# An antibody against a recombinase catalytic domain

An arginine juts from one helix of the target, and an antibody tyrosine both lies against it and hydrogen bonds to it. The target is a resolvase/invertase-type recombinase catalytic domain-containing protein from Eubacteriales, and the binder is an Fv. Every structure and outcome here is computed, and none comes from an experiment.

Target: MVVAGRINKLAFYCRMNHRNRDYTQFIPEVSQTLDKRFGKGNWEMQMFYEIASGVDPARKEFNRLKMEMRAGKFDAVIIITA

Starting binder: VH: QVQLVQSGAEVKKPGSSVKVSCKASGGSFDDGPASWVRQAPGQGLEWMGWINTFFGTTNYAQKFQGRVIITADESSNTAYMELNSLKSEDTAVYYCAKAGKLVLWIPGGAYVTGFDIWGQGTMVTVSS VL: DIVLTQTPLSLPVSLGDQASISCRSSQSLVDSDGDTYLHWYLQKPGQSPKLLIYKVSKRASGVPDRFSGSGSGTDFTLKISRVEAEDLGVYFCSQNVYGPYYTFGAGTKLELK

Backbone model:
Amino acid sequence: MVVAGRINKLAFYCRMNHRNRDYTQFIPEVSQTLDKRFGKGNWEMQMFYEIASGVDPARKEFNRLKMEMRAGKFDAVIIITA
Amino acid sequence: QVQLVQSGAEVKKPGSSVKVSCKASGGSFDDGPASWVRQAPGQGLEWMGWINTFFGTTNYAQKFQGRVIITADESSNTAYMELNSLKSEDTAVYYCAKAGKLVLWIPGGAYVTGFDIWGQGTMVTVSS
Amino acid sequence: DIVLTQTPLSLPVSLGDQASISCRSSQSLVDSDGDTYLHWYLQKPGQSPKLLIYKVSKRASGVPDRFSGSGSGTDFTLKISRVEAEDLGVYFCSQNVYGPYYTFGAGTKLELK
């Protein structure tokens, strides 16, 4: 496989309790963090968003993220909870 | 609001081991790494190590390498710190702590904004 | 190992005073991402530590604006513009510039004269 640079496969998980705002308010900070850490153009991100308690065992998006992590789909995870 | 509740105080003899538990409520250790910090009486804070529950890895301070084991049980939302071969110098309050708001998990560890959630502390006394 | 040296070790004050606490690092705390990983905690008597300031100057949630942090590279300062009784206790700086490993300064006890 010939790759001029590497693309890091990242997951962004955002969980909010019950009255939080749109997760898009965090995108600039997340993007800046990832640019600083991985380099601009060297990463791509899949979004996992839900409204749930952090202790809820039925967190659908979190459970899907864990399954995809186990399948090796992501190199890193950035998490914001509010 | 996330809360961390630790197991009760323990009195141990030199050469024995101690295992302190830290249960999270209102949040989980998947949101931020479980970290352990101790404080000997009248002394400062000393970071012992943490566990990365996403990648299943641990990082220990060099001073404790070989004597400390940090684990987590996802089903009970509980982290543990076991310290072996206890000496009188290990007499301390042991705290669990976690970061919460923004965490970047990587295989070798995590990047966090500091420890903003702390357990109440567990006094471990090592005496003959 | 990165050593953090705090001065003074004890800082007697009167309520209403301005207080200034220094933390010096044996190495730069600037990481490859351009951020500086120096944090401040307050531990009140009989309590767990509480995060006050992260990444030099950013106040943690609920921390009053009378607390401010500054510095760069290896030299850092925590200032309290007007000391209140609830501010008494031990202040610790800490760092994690190279990933997962943390160290703490020895602490500065802020106490009444």
């Amino acid at each position: 496989m010939v790759v001029a640079g590497r693309i890091n496969k990242l997951a962004f998980y955002c969980r909010m309790n019950h009255r939080n705002r749109d997760y898009t308010q965090f995108i600039p900070e997340v993007s800046q963090t990832l640019d600083k850490r991985f380099g601009k153009g060297n990463w791509e991100m899949q979004m996992f968003y839900e409204i749930a308690s952090g202790v809820d065992p039925a967190r659908k998006e979190f459970n899907r993220l864990k399954m995809e992590m186990r399948a090796g789909k992501f190199d890193a995870v950035i998490i914001i909870t509010a | 609001q996330v809360q961390l509740v630790q197991s009760g105080a323990e009195v141990k003899k030199p050469g024995s081991s101690v295992k302190v538990s830290c249960k999270a409520s209102g949040g989980s250790f998947d949101d931020g790494p479980a970290s352990w910090v101790r404080q000997a009486p009248g002394q400062g804070l000393e970071w012992m190590g943490w566990i990365n529950t996403f990648f299943g890895t641990t990082n220990y301070a060099q001073k404790f390498q070989g004597r400390v084991i940090i684990t987590a049980d996802e089903s009970s939302n509980t982290a543990y710190m076991e310290l072996n071969s206890l000496k009188s110098e290990d007499t301390a309050v042991y705290y669990c702590a976690k970061a919460g708001k923004l965490v970047l998990w990587i295989p070798g560890g995590a990047y966090v904004t500091g420890f903003d959630i702390w357990g109440q502390g567990t006094m471990v006394t090592v005496s003959s | 190992d990165i050593v953090l040296t705090q001065t003074p070790l004890s800082l007697p004050v009167s309520l209403g005073d301005q207080a200034s606490i220094s933390c010096r690092s044996s190495q730069s705390l600037v990481d490859s991402d351009g951020d500086t990983y120096l944090h401040w905690y307050l531990q009140k008597p009989g309590q767990s530590p509480k995060l006050l300031i992260y990444k030099v100057s950013k106040r943690a949630s609920g921390v009053p604006d009378r607390f401010s942090g500054s510095g760069s590279g290896t030299d850092f300062t925590l200032k309290i513009s007007r000391v209140e009784a609830e501010d008494l206790g031990v202040y610790f700086c800490s760092q994690n510039v190279y990933g997962p490993y943390y160290t703490f300064g020895a602490g500065t006890k802020l106490e009444l004269k």

Numbering is sequential along each chain. Binder residues are marked heavy or light, and all others belong to the target. Each step alters the template, the best design so far.

At the start, CDR-H3 pairs its backbone with the target strand at V77, I79 and T81. CDR-H2 meets a nonpolar patch around F62 and M69, while acidic binder residues face R15, K36 and K66. The arginine and tyrosine above are R37 and heavy Y111.

## The nonpolar patch and the R37 helix

Would heavy F54->K/F55->Y leave the binder holding the target any differently from the template?

Prediction: yes, far more weakly. In the template, heavy F54 nestles among F62, L65, M69, V77 and I79, and heavy F55 leans on M69. The variant cannot be placed reliably. Burying a lysine charge in this patch is a likely cost, though the tyrosine may contribute.

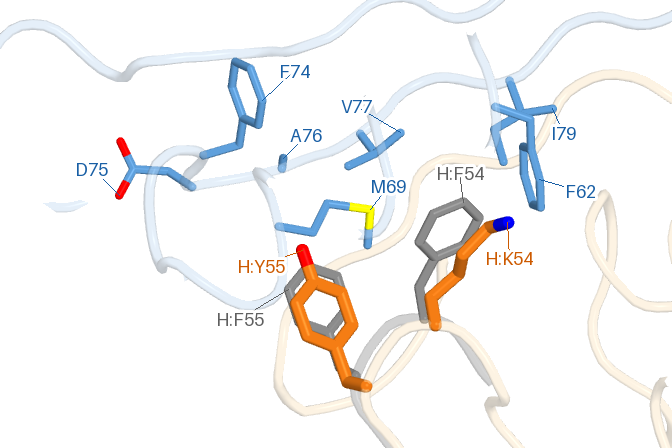
Heavy F54->K/F55->Y near F62, M69 and V77, with old side chains gray, new ones orange and target residues blue. Each close-up shows one of several predicted models, with close polar atoms joined by dashes; the text counts only contacts that most of the models share.

Does heavy G27->S/F55->I/L104->Y/I106->M make this binder stickier to the target?

Prediction: no, less sticky. Heavy L104 normally fits against R37, F38 and I78, whereas heavy G27 and I106 only graze the target. Tyrosine may crowd the leucine's space, or isoleucine may cover M69 poorly. With no dependable model of the new complex, both remain guesses.

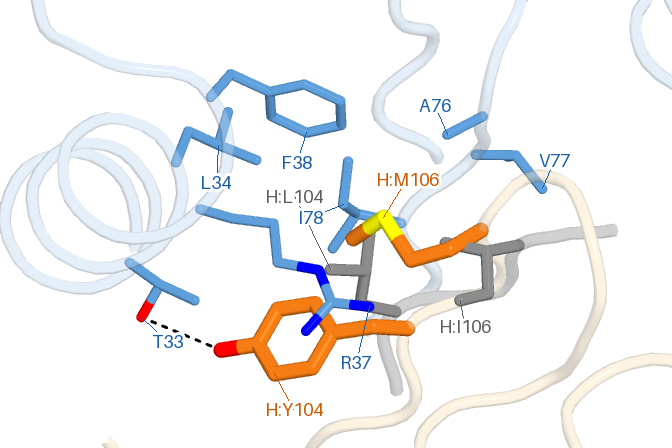
Heavy L104->Y/I106->M beside target R37, F38, A76 and I78.

Is heavy F55->N/Y111->K a gain, a loss or neutral for binding?

Prediction: a loss. The rings that rest on M69 and R37 both go, and the binder's position becomes uncertain. Asparagine offers methionine little nonpolar surface, and lysine would bring a positive charge toward arginine, so either could be responsible.

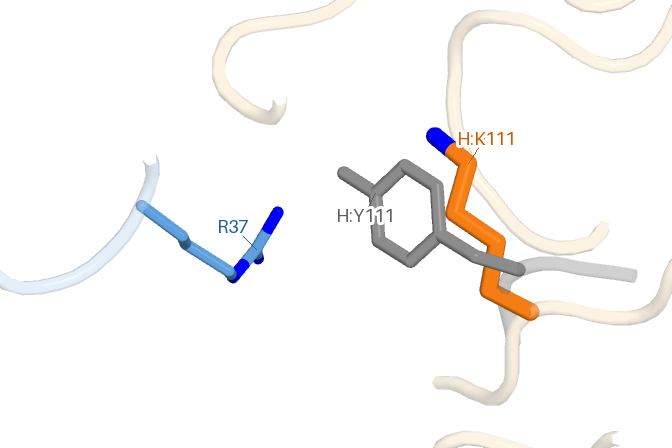
Heavy Y111->K beside target R37.

Is the heavy D31->E/K101->Y/W105->Y/Y111->H variant a poorer binder than the template?

Prediction: no, a roughly equivalent one. Heavy E31 keeps the aspartate's salt bridge to R15 and adds one to R59. Heavy Y101 gains contact with F26 and I80 and a hydrogen bond to E29. Heavy Y105 and H111 preserve their predecessors' contacts, but heavy L104 slips off F38. Gains and costs may cancel, and the template stays.

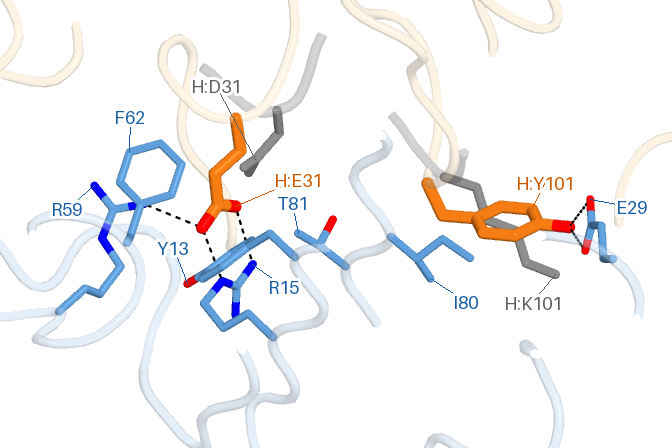
Heavy D31->E/K101->Y among target R15, E29, R59 and I80.

Would heavy G27->S/F54->A/P107->V change how tightly the binder holds?

Prediction: yes, it holds more weakly. Heavy G27 and P107 merely brush V55 and D75, so suspicion falls on removing the ring of heavy F54. Alanine would leave the patch largely unfilled, although no trustworthy structure emerges to show this.

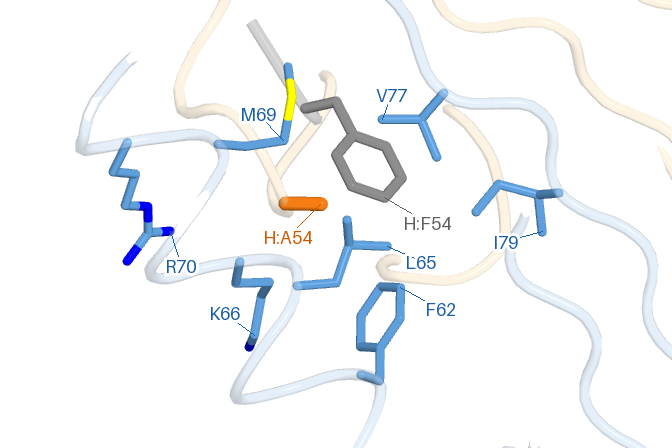
Heavy F54->A facing target F62, L65, M69, V77 and I79.

## The basic rim and the strand edge

Does heavy D30->E/W105->Y with light S32->I make the binder stickier?

Prediction: yes, stickier. Heavy D30 only rests on F62, while glutamate, one carbon longer, also forms salt bridges with R59 and K66. Neighbouring heavy D31 gains a bridge to R59 too. Heavy Y105 keeps the tryptophan's backbone bond to V77 and contact with I79, and light I32 stays peripheral. The new charge pairs are the likeliest explanation, but all three substitutions enter the template together.

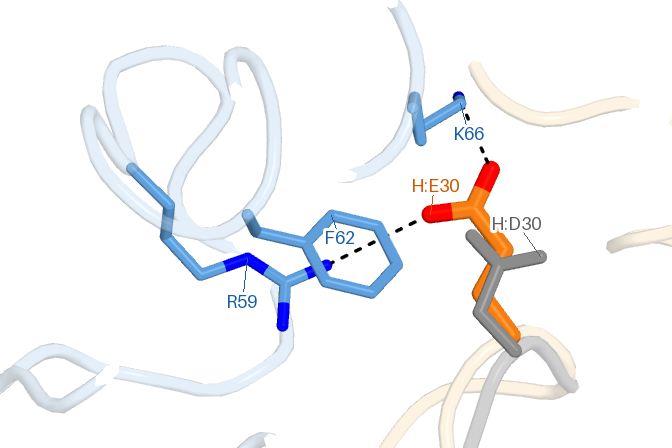
Heavy D30->E beside target R59, F62 and K66.

How should heavy A34->V/K101->Y/I106->D with light Y37->M be labelled: gain, loss or neutral?

Prediction: a large loss. Methionine cannot reproduce the hydrogen bond from light Y37 to R37, and heavy D106 would put an acid near D75. Heavy A34 has no steady target contact, so valine there could act through loop shape. The modelled placement is too uncertain to separate these possibilities.

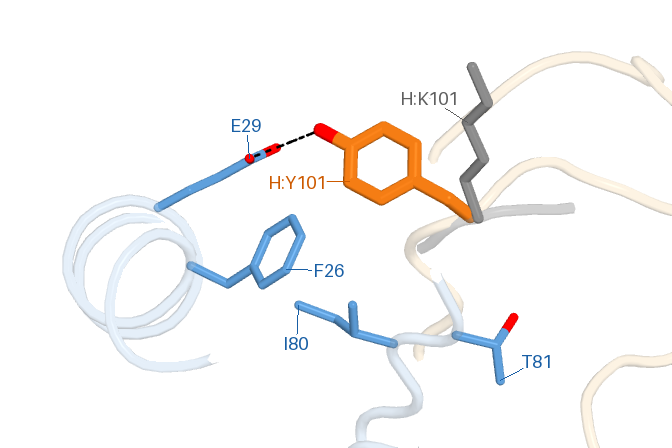
Heavy K101->Y near target F26, E29, I80 and T81.

Is the heavy D31->L/F55->A/K101->W/V103->W variant a poorer binder than the template?

Prediction: yes, much poorer. Leucine cannot replace the salt bridges from heavy D31 to R15 and R59, and alanine removes the ring on M69. Two bulky tryptophans also arrive where CDR-H3 pairs with T81 and I79. Any of these might explain why no convincing complex appears.

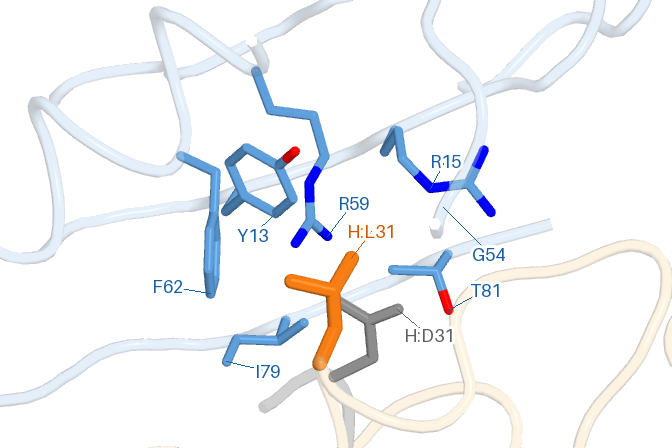
Heavy D31->L among target R15, R59, F62 and T81.

Would heavy D31->E/G100->S/K101->Y with light G99->T bind any differently from the template?

Prediction: yes, more strongly. Heavy E31 retains both arginine bridges. Heavy S100 takes over the backbone bond to T81 from heavy K101, whose replacement tyrosine lies against F26, E29 and I80 and hydrogen bonds to E29. Light T99, like the glycine, makes no steady contact. The added aromatic surface plausibly helps, though it is not tested alone. All four substitutions carry forward.

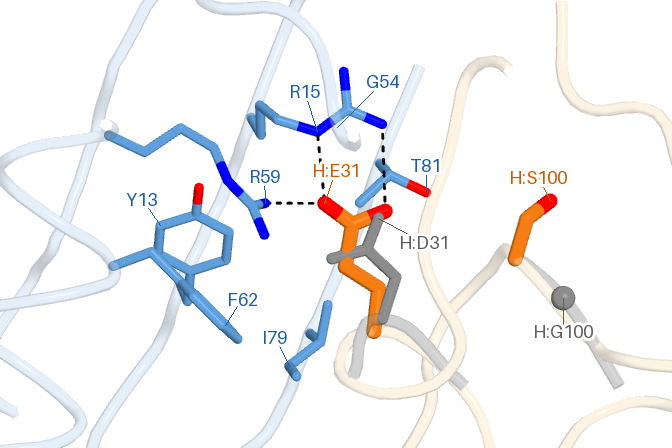
Heavy D31->E/G100->S near target R15, R59, I79 and T81.

## The strand and its flanks

Does heavy L102->M/I106->D with light A60->Y make the binder stickier?

Prediction: no, far less sticky. Heavy L102 sits among E29, V30, I78 and I80, but in this variant methionine keeps only the backbone bond to I79. Heavy D106 skims D75 where isoleucine skimmed A76, and light position 60 remains out of contact. Repulsion between the acids may unsettle the loop, so the lost packing need not be methionine's doing.

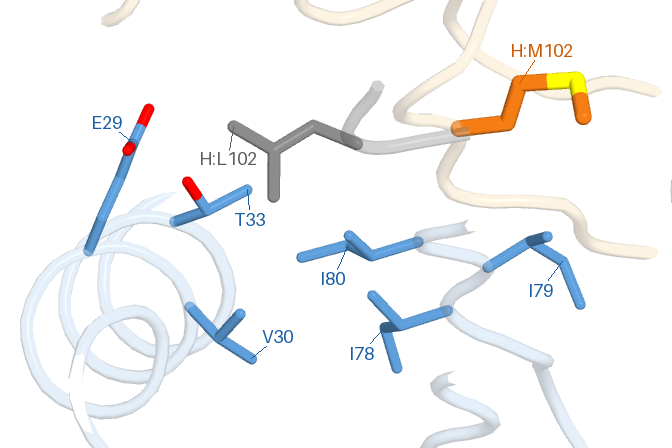
Heavy L102->M among target E29, V30, I78 and I80.

Gain, loss or neutral: which describes heavy G27->T/F54->Y/L102->I with light D35->S?

Prediction: a large loss. Heavy Y54 keeps F62 and I79 but gives up L65, M69 and V77, suggesting that the patch accommodates a hydroxyl poorly. Heavy I102 holds only I80, and heavy Y101 leaves F26 and E29. Light S35 lacks the aspartate's bridge to K36, while heavy T27 remains marginal. Several regions suffer at once, so no single cause stands out.

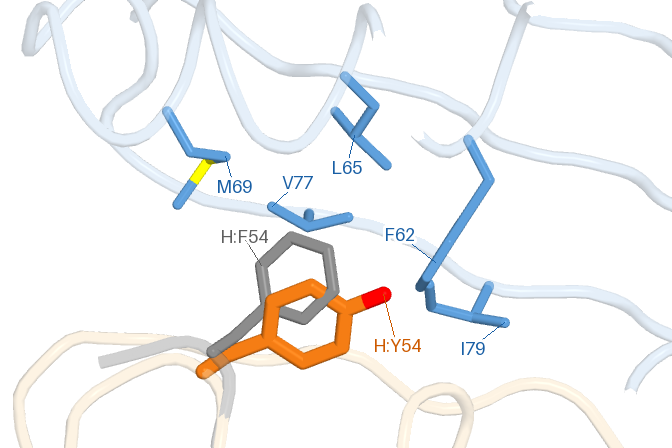
Heavy F54->Y facing target F62, L65, M69, V77 and I79.

Is the heavy G27->Y/S28->Y/E30->M/Y111->R variant a poorer binder than the template?

Prediction: yes, far poorer. Heavy M30 still touches F62 but forfeits the bridges to R59 and K66. Heavy R111 replaces a hydrogen-bonding ring with a like charge beside R37. Heavy Y27 hardly engages, and the new contacts of heavy Y28 with R59 and F62 apparently cannot repay the electrostatic cost.

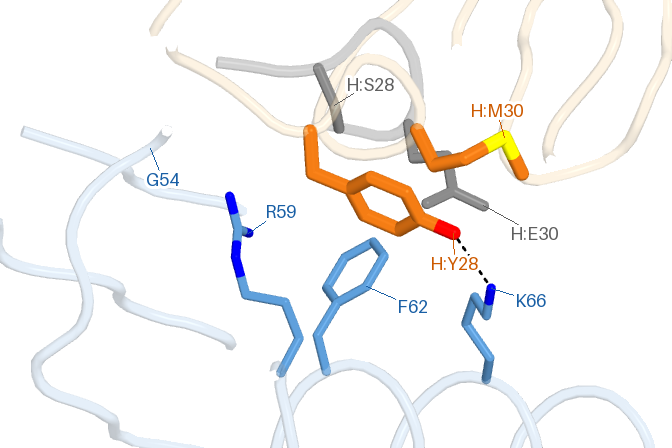
Heavy S28->Y/E30->M near target G54, R59, F62 and K66.

Would heavy Y105->S with light Y37->R alter the binder's grip?

Prediction: yes, it grips more weakly. Heavy S105 maintains the backbone bond to V77 but loses the ring's contact with I79. Light R37 sets a positive charge beside target R37, where tyrosine offered a hydrogen bond. Lost surface and repulsion are both reasonable explanations.

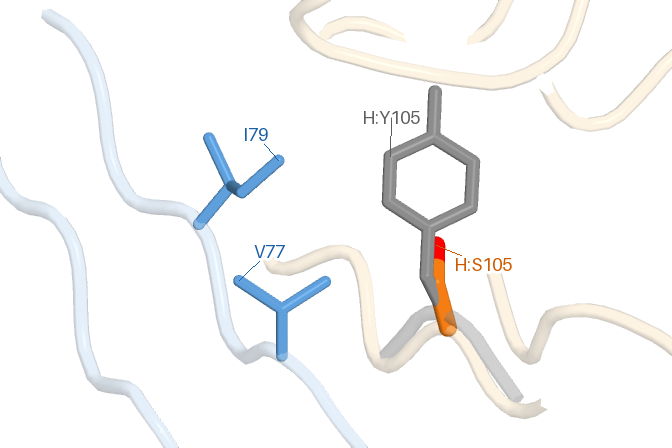
Heavy Y105->S beside target V77 and I79.

Does heavy G27->Q/L102->M make the binder stickier to the target?

Prediction: yes, stickier. Heavy Q27 reaches T81 with a hydrogen bond, where glycine only skirted R15, G54 and V55. Heavy M102 lies against E29, I78 and I80, though without leucine's V30 contact and backbone bond to I79. Heavy E31 also settles against R15. Methionine evidently can fit here, and both substitutions join the template.

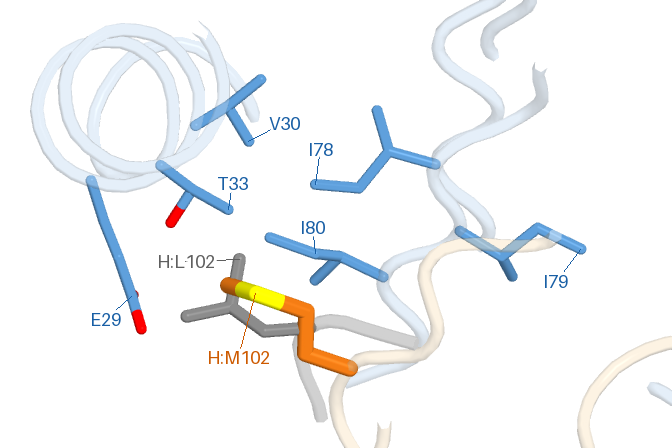
Heavy L102->M beside target E29, T33, I78 and I80.

Does heavy M102->L/I106->D count as a gain, a loss or neutral?

Prediction: a loss. Leucine touches the same residues as methionine, while heavy D106 edges toward D75 and heavy L104 loses F38. Every variant carrying this aspartate fares worse, which suggests repulsion from D75, although the substitution is never made alone.

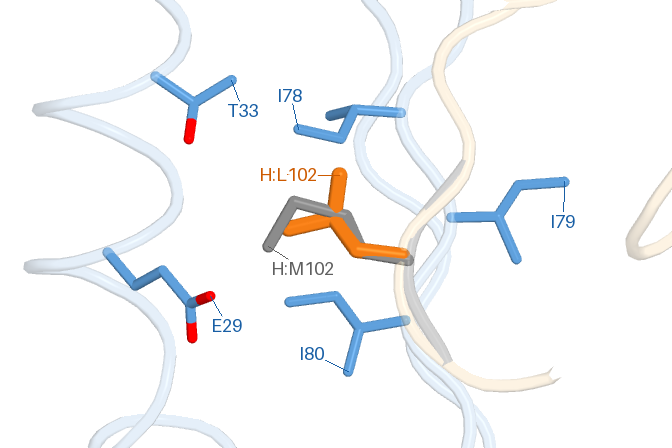
Heavy M102->L beside target E29, T33, I78 and I80.

## The whole interface

The best design carries heavy G27->Q/D30->E/D31->E/G100->S/K101->Y/L102->M/W105->Y and light S32->I/G99->T. It is predicted to bind far better than the start, with moderate confidence in the modelled interface.

Final binder: VH: QVQLVQSGAEVKKPGSSVKVSCKASGQSFEEGPASWVRQAPGQGLEWMGWINTFFGTTNYAQKFQGRVIITADESSNTAYMELNSLKSEDTAVYYCAKASYMVLYIPGGAYVTGFDIWGQGTMVTVSS VL: DIVLTQTPLSLPVSLGDQASISCRSSQSLVDIDGDTYLHWYLQKPGQSPKLLIYKVSKRASGVPDRFSGSGSGTDFTLKISRVEAEDLGVYFCSQNVYTPYYTFGAGTKLELK

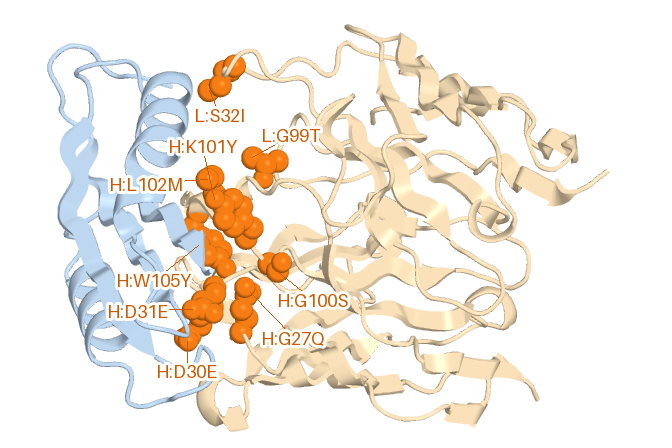
The final complex, with the target pale blue, the binder pale orange and side chains that differ from the start as orange spheres.

What does this target want? The predictions favor phenylalanines at heavy 54 and 55 on the nonpolar patch. They favor acids opposite the basic residues, with glutamates at heavy 30 and 31 facing R15, R59 and K66, and aspartate at light 35 facing K36.

Along the strand, they favor a backbone-paired CDR-H3 with tyrosine at heavy 101, methionine or leucine at heavy 102, leucine at heavy 104 and an aromatic ring at heavy 105. Hydrogen-bonding side chains complete the site: glutamine at heavy 27 for T81, and tyrosines at heavy 111 and light 37 for R37.

Since the substitutions come in groups, each preference is an inference. On that basis, the predictions argue against shrinking heavy 54 or making it polar, removing the paired acids, placing an acid at heavy 106, or bringing positive charge near R37.